# Nanobody variants against an Actinomycetes RidA family protein

The target was a RidA family protein from Actinomycetes, and the binder was a 122-residue nanobody. All structures were predicted, and every verdict on binding was computed from their interfaces rather than measured.

Target sequence: MRGVSTVVCREQRRRYQAPGERPVERDVIFTPDAPWSPGGSSQAIAHNGLLYVSGQLPIDPATGQMLPRPLNPLFGGGDQAVSAQTRQCLNNVNAICQAAGADLSNAIKLTIYTPMLIEFAGVIDRVYRESFAYDPPARSMIGVNVLQGNALVQIDAIVALN

Starting nanobody: QVQLVESGGGLVQAGGSLRLSCAASGRTESIFAVGWFRQAPGKERDIVAAINLLLGTRYYADSVKGRFTISRDNAKNTVYLQMNSLKPEDTAVYYCNARWRLEGDDEVYESWGQGTQVTVSS

Predicted complex (target, then binder):
């Protein structure tokens, strides 16, 4: 019988996971080239050919510090700060993708968060369009009340690994 | 205000290699992405590979992945397409495209080269 070990001899194992494989096919991704918080969330998890990248704050991984912003970005310096923060978020996502053997050109979905959507969607979109010139992913851009560390931008992504 | 000059095309036997070059001039600091496209007779122009000059990300179409490599030389304002293990179905006119933006302008502009013929004979 083709596959008889499948039906009759696998009962005590079928409740649990197949022998010879780890029970959960998820890989934790880490790189020192992106911001890192011991004991916090993983930078990304790979599962079933997809990479789930944690929301990236605009932290310079070399210094561990958030890129600066003015206290009130509407009184000057906001465009430059938002632009720089958006680029840093994308660089951080990309570094994590590269640690998983891909890069941001493999992105399927991007979600962009900002506490100042109306005021800065155009600046964020300008950086986004420069970053995804030919084959952009699906995208959401969402206004929120506040981001950690008073960031002006945060970005997460789902990325194809093949 | 961005000009592109392709070179490196020609006739090659199946299994052979060619390296295409795309040299940019003009407002080269405004370029943020470069792509290689190809058009075979009776087909649409399709993207083959691209490089983002800001992030360094590289894209490859499935049909060329593992055989073609896109790279750049910043000092020469040149992007290369190294084509290995060439097949007759790679026969096409290859075009370089640059995407660029003027400071303070929200519009994305593009420039195309004139194309270079690649012919792969069996």
């Amino acid at each position: 019988m083709r596959g008889v070990s499948t039906v009759v001899c696998r009962e005590q194992r079928r409740r649990y996971q197949a022998p010879g494989e780890r029970p959960v096919e998820r890989d934790v991704i880490f790189t020192p080239d992106a911001p890192w918080s011991p004991g916090g969330s993983s930078q990304a998890i790979a599962h079933n050919g997809l990479l789930y990248v944690s929301g990236q704050l605009p932290i310079d991984p070399a210094t561990g510090q958030m890129l600066p912003r003015p206290l009130n970005p509407l009184f000057g310096g906001g465009d430059q700060a938002v632009s720089a923060q958006t680029r840093q978020c994308l660089n951080n996502v990309n570094a994590i993708c590269q640690a998983a053997g891909a890069d941001l050109s493999n992105a399927i979905k991007l979600t962009i968060y900002t506490p100042m959507l109306i005021e800065f969607a155009g600046v964020i979109d300008r950086v986004y369009r420069e970053s995804f010139a030919y084959d952009p992913p699906a995208r959401s851009m969402i206004g929120v009340n506040v981001l950690q560390g008073n960031a002006l931008v945060q970005i997460d992504a789902i990325v194809a690994l093949n | 205000q961005v000009q592109l000059v392709e070179s490196g095309g020609g006739l090659v036997q199946a299994g052979g290699s060619l390296r295409l070059s795309c040299a940019a001039s003009g407002r080269t600091e405004s370029i943020f992405a470069v792509g290689w496209f190809r058009q075979a007779p009776g087909k649409e122009r399709d993207i083959v590979a691209a490089i983002n000059l800001l992030l360094g990300t590289r894209y490859y179409a499935d049909s060329v992945k593992g055989r073609f490599t896109i790279s750049r030389d910043n000092a020469k304002n040149t992007v290369y397409l190294q084509m290995n293990s060439l097949k007759p179905e790679d026969t096409a006119v290859y075009y370089c495209n640059a995407r660029w933006r003027l400071e303070g302008d929200d519009e994305v502009y593009e420039s195309w080269g004139q194309g270079t013929q690649v012919t792969v004979s069996s």

Numbering is sequential along each chain, without an antibody scheme. The target site comprised two helical stretches, R87 to N94 and R126 to S131, and nearby loops including D103 to S105 and A133 to D135. Initially, the binder's CDR2 lay against the first helical stretch, S131 and the D103 loop, while CDR3 reached R126 and E130. All three CDRs and framework residues F37 and I47 surrounded target Y134. Each variant was built on and compared with the working design, the best so far.

## 1. A50->L

A50->L in CDR2 was predicted to destabilize the complex greatly. The alanine had packed against target Y134, whereas the leucine variant could not be placed reliably. There was probably too little room beside the tyrosine for a branched side chain.

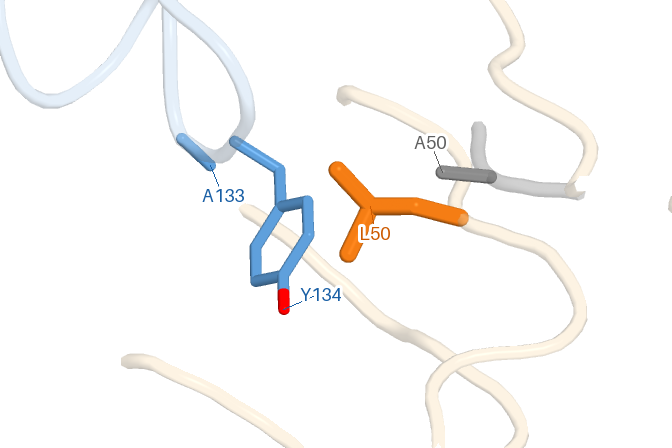
A50->L beside target A133 and Y134, with the old side chain in gray, the new in orange and target residues in blue. Dashes in these pictures mark polar contacts in a single prediction; some don't hold up in repeat predictions, and the text doesn't count them.

## 2. A33->I, G35->N, A50->G, R99->N

This variant, spanning all three CDRs, scored far below the working design. Binder N35 packed and hydrogen-bonded with target Y134, but I33 and G50 only grazed that ring, and F37 lost it. N99 gave up arginine's hydrogen bond to the target A133 backbone. Together, the mutations seemed to loosen the enclosure around the tyrosine.

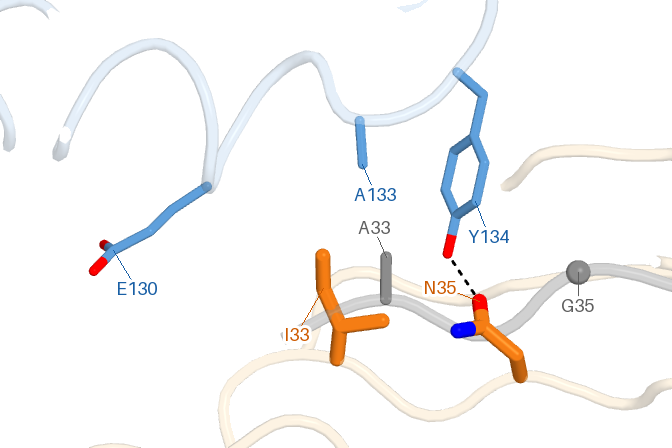
A33->I and G35->N near target E130, A133 and Y134.

## 3. F32->Y, G35->Q, L54->K, G104->K

These mutations across the CDRs were predicted to weaken binding sharply. The nanobody adopted a different pose: its residues 32 and 35 left target E130, A133 and Y134 for target P32, D33, P61 and A62. Binder K54 and K104 made little or no contact. Glutamine may have crowded Y134, though it was not tested alone.

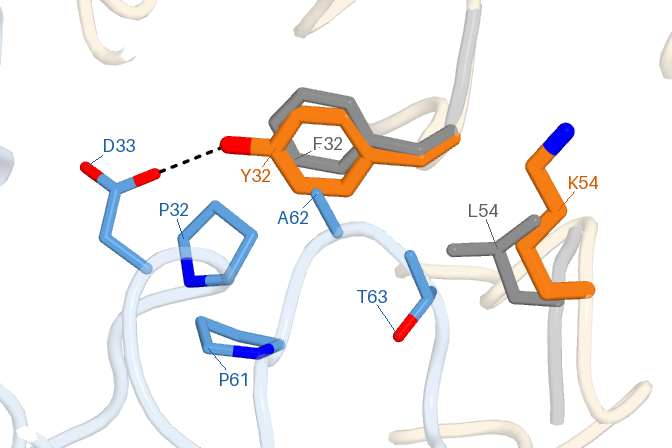
F32->Y and L54->K near target P32, D33, P61, A62 and T63, with the old binder laid onto the new pose.

## 4. V34->W, L55->M, R101->L, D106->G

With these mutations, the nanobody was a much poorer predicted binder, and no trustworthy pose emerged. In CDR3, R101 and D106 had formed salt bridges with target E130 and R126, respectively, which leucine and glycine cannot do. The variant also replaced L55, which had packed on target L90 and N91, and added bulk in CDR1, so the cause remained unresolved.

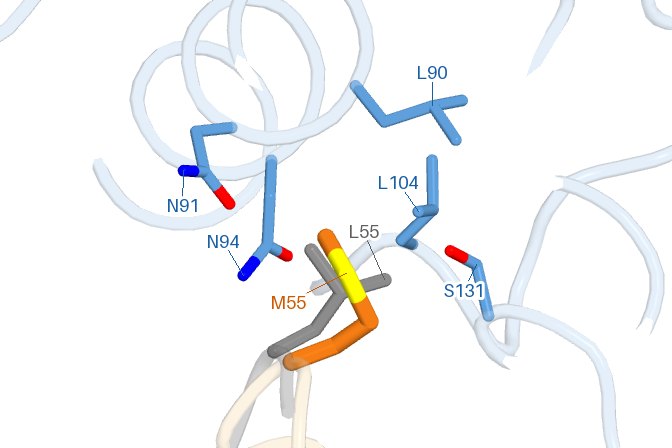
L55->M with target L90, N91, N94, L104 and S131.

## 5. L54->W

L54->W in CDR2 was predicted to strengthen binding, and the variant became the working design. Leucine had packed only on target E130, whereas tryptophan also covered R87, L90 and S131. Binder L55 left S131 and gained packing on target N94 and L104. The broad indole ring probably helped by spanning both helical stretches.

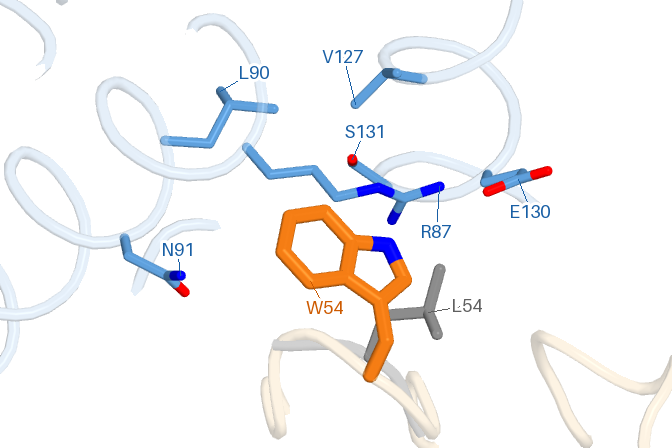
L54->W among target R87, L90, N91, V127, E130 and S131.

## 6. R99->K, W100->Y, R101->W, D105->K

This CDR3 variant scored above the working design and replaced it. Binder R101 had paired with target E130 but sat near the like charges of R87 and R126. W101 instead packed on R126, R129 and E130, so relief of repulsion may have outweighed the lost salt bridge.

Binder K99 retained the hydrogen bond to target A133, K105 gained a backbone bond to R126, and Y100 made no lasting contact. Binder D106 added a salt bridge to target R129, and W54 a hydrogen bond to S131. No single mutation could be credited.

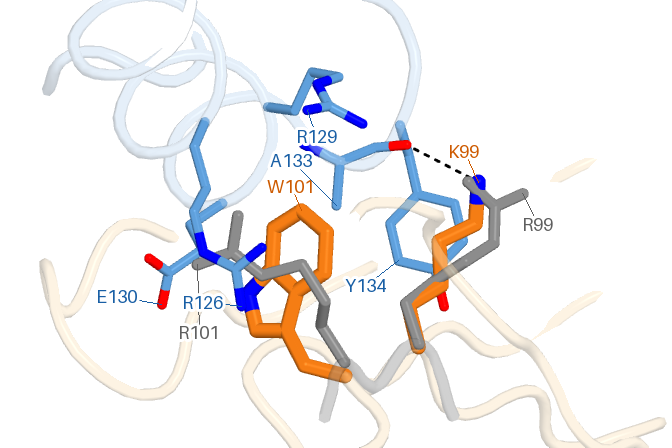
R101->W and R99->K with target R126, R129, E130, A133 and Y134.

## 7. A50->Y, W54->Q, K99->M, K105->W

These CDR2 and CDR3 mutations were predicted to destabilize the complex severely, leaving its arrangement uncertain. Tyrosine added bulk beside target Y134, where leucine had already fared poorly. Glutamine removed the ring that had covered target R87 and L90, and methionine lacked the amine that had bonded to A133. Any of these could have contributed.

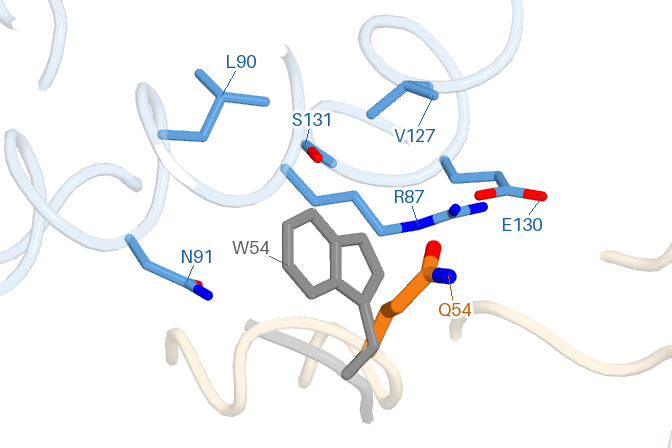
W54->Q with target R87, L90, N91, V127, E130 and S131.

## 8. L55->G

The CDR2 mutation L55->G gave a variant predicted to bind much more weakly. Leucine had packed on target L90, N91, N94 and L104 and bonded to N94 through its backbone; glycine maintained none of this. Binder W54 also lost target L90 and S131, suggesting that the leucine both filled a partly hydrophobic patch and steadied its neighbor.

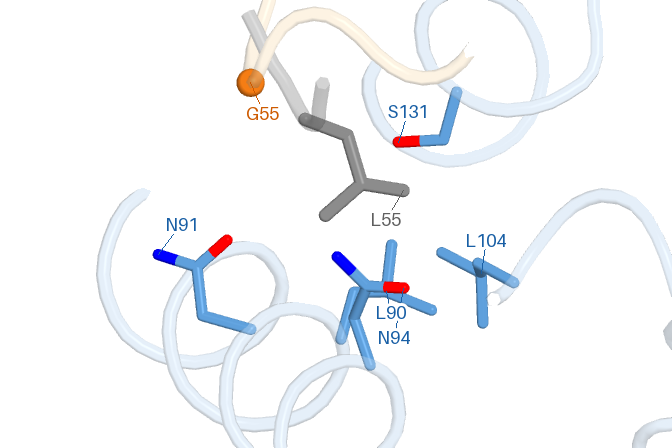
L55->G with target L90, N91, N94, L104 and S131.

## 9. T57->N, R58->K, K105->Y, D106->E

This variant was a poorer predicted binder than the working design. In CDR2, N57 added hydrogen bonds to target S105 and S131, but K58 lost the backbone bond to S105, and W54 lost its bond to S131. In CDR3, Y105 only brushed target R126, and E106 lost the salt bridges to R126 and R129. Conserving the charge had not conserved the pairing.

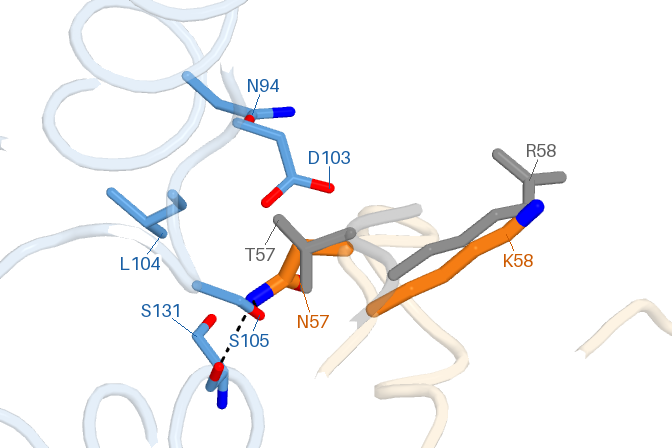
T57->N and R58->K with target N94, D103, L104, S105 and S131.

## 10. N52->V, G56->K, V108->I, Y109->R

Together, these mutations were predicted to stabilize the complex, and they were carried forward. In CDR2, V52 traded hydrogen bonds to the target E130 and S131 backbone for packing on S131, while W54 gained target N91. In CDR3, the larger I108 packed on target R129, which valine had only skimmed. Binder K56 and R109 made little or no contact. Closer packing plausibly explained the gain, although no mutation was isolated.

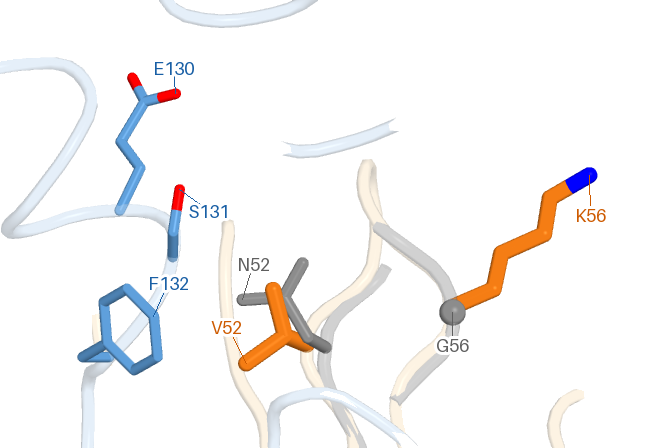
N52->V and G56->K near target E130, S131 and F132.

## 11. V52->S, L55->D, Y59->N, N97->F

The variant scored far below the working design and had no dependable pose. In CDR2, aspartate replaced the leucine that had packed on target L90 and L104, an unfavorable setting for a charge. In CDR3, phenylalanine removed the side-chain hydrogen bond from N97 to target Y134. Either was a plausible cause.

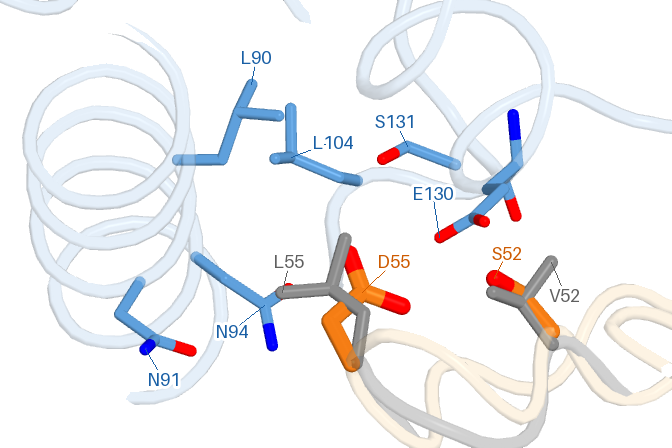
L55->D and V52->S with target L90, N91, N94, L104, E130 and S131, the variant laid onto the earlier design's pose.

## 12. A33->L, V52->I, L55->I, K105->N

These mutations were predicted to weaken binding substantially. Binder L33 and I52 gained packing around target A133, but I55 lost L104 and the backbone bond to N94. In CDR3, N105 stayed peripheral, while N97 and K99 lost hydrogen bonds involving target Y134 and A133. The added bulk may have pushed that loop out of register.

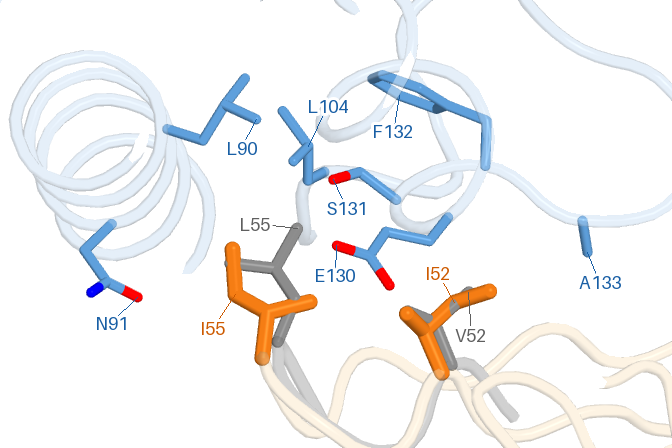
L55->I and V52->I with target L90, N91, L104, S131, F132 and A133.

## 13. W54->L, T57->S, K99->R, W101->F

Despite conservative chemistry, this variant was a far poorer predicted binder. In CDR2, L54 hardly reached the target helices, L55 lost packing on N94 and L104, and S57 exchanged packing for a hydrogen bond to D103. In CDR3, R99 matched lysine's contacts, while F101 still packed on target E130 but could not hydrogen-bond to it. The smaller side chains probably covered the site less well.

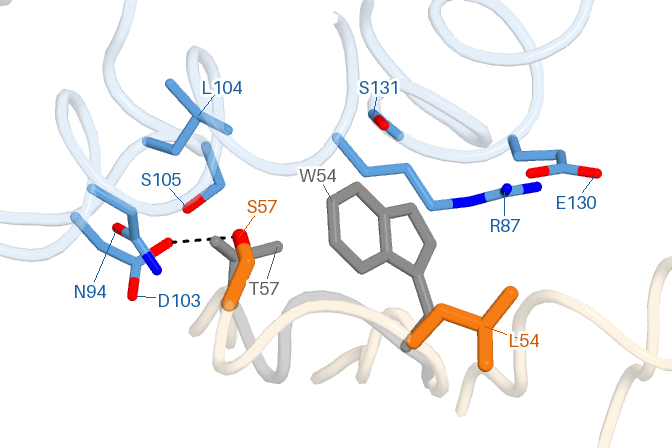
W54->L and T57->S with target R87, N94, D103, L104, S105, E130 and S131.

## 14. F32->I, A33->L, Y59->F, A98->P

The combination scored far below the working design. In CDR1, L33 gained packing on target A133 and Y134, but I32 lost A133 and G35 lost its backbone bond to Y134. Binder F59 remained marginal, and L55 slipped off target L90 and L104. Bulk at 33 or proline at the base of CDR3 may have shifted the fit.

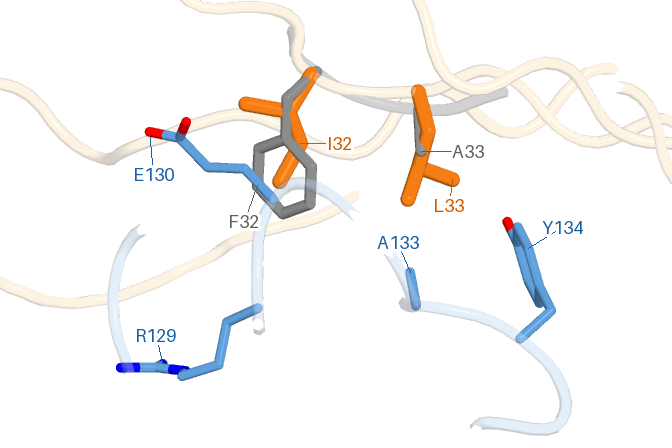
F32->I and A33->L with target R129, E130, A133 and Y134.

## 15. A33->G, W54->R, L55->F, K56->Y

This CDR1 and CDR2 variant was predicted to bind far more weakly. Binder R54 formed a salt bridge with target E130, but approached the positive R87 and lost L90. F55 lost target N94, Y56 made no steady contact, and R58 lost its bond to target D103. The salt bridge and a new backbone bond from G33 to target Y134 apparently did not compensate.

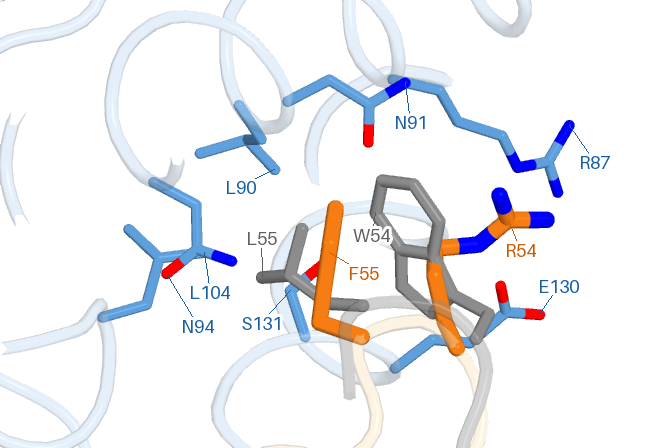
L55->F and W54->R with target R87, L90, N91, N94, L104, E130 and S131.

## 16. F32->H, A33->L, W54->D, W101->K

These mutations were predicted to destabilize the complex markedly, and the pose was unresolved. Binder F32, W54 and W101 had all packed on target E130, and each became more polar. Aspartate near E130 and lysine near target R126 could also have introduced repulsion.

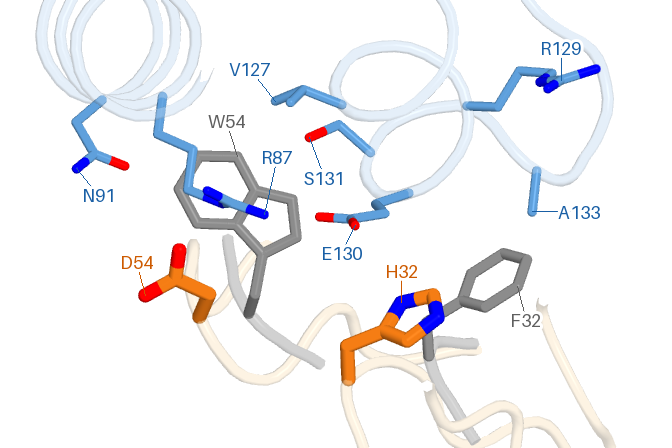
W54->D and F32->H with target R87, N91, V127, R129, E130, S131 and A133.

## 17. W54->L

Reverting this CDR2 position alone was predicted to weaken binding greatly. Leucine made only glancing contact with target R87 and E130, losing tryptophan's packing on L90 and N91 and its hydrogen bond to S131. Binder L55 also lost packing on target N94. This mirrored variant 5 and could account for much of the decline in variant 13.

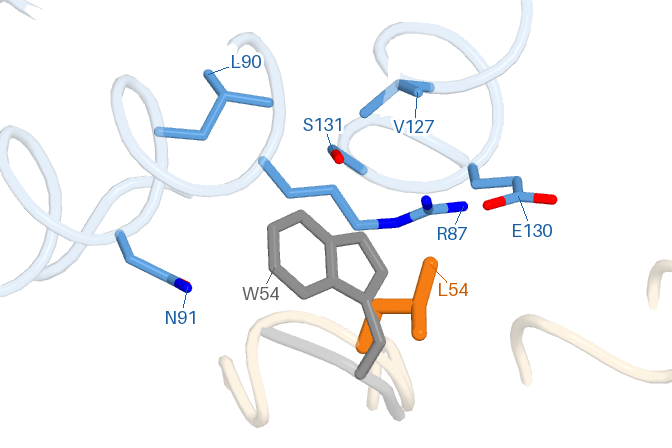
W54->L with target R87, L90, N91, V127, E130 and S131.

## What the predictions favored

Variant 10 was the best design overall, scoring far above the start with a confidently predicted interface. It carried N52->V, L54->W, G56->K, R99->K, W100->Y, R101->W, D105->K, V108->I and Y109->R.

Final nanobody: QVQLVESGGGLVQAGGSLRLSCAASGRTESIFAVGWFRQAPGKERDIVAAIVLWLKTRYYADSVKGRFTISRDNAKNTVYLQMNSLKPEDTAVYYCNAKYWLEGKDEIRESWGQGTQVTVSS

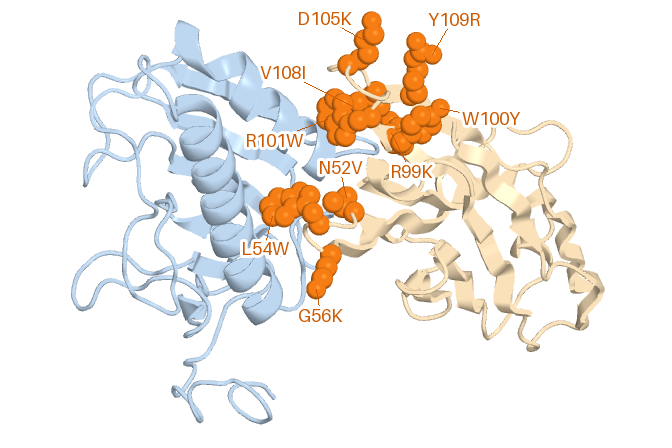
The final complex, with the target in pale blue, the binder in pale orange and side chains that differ from the start as orange spheres.

The predictions most clearly favored tryptophan at binder position 54, bridging the target helices, and leucine at 55, against target L90 and L104. Around target Y134, they favored a small side chain at 50, within an enclosure formed by binder G35, F37, I47 and the hydrogen-bonding N97 and K99.

Support was less direct for aromatic residues at 32 and 101 against target E130, aspartate at 106 opposite R126, and aliphatic packing at 52 and 108. Binder T57 and R58 held the target's D103 loop. The changes to avoid, by these predictions, were added bulk around Y134, smaller side chains at 54 or 55 and, more tentatively, charges at either position.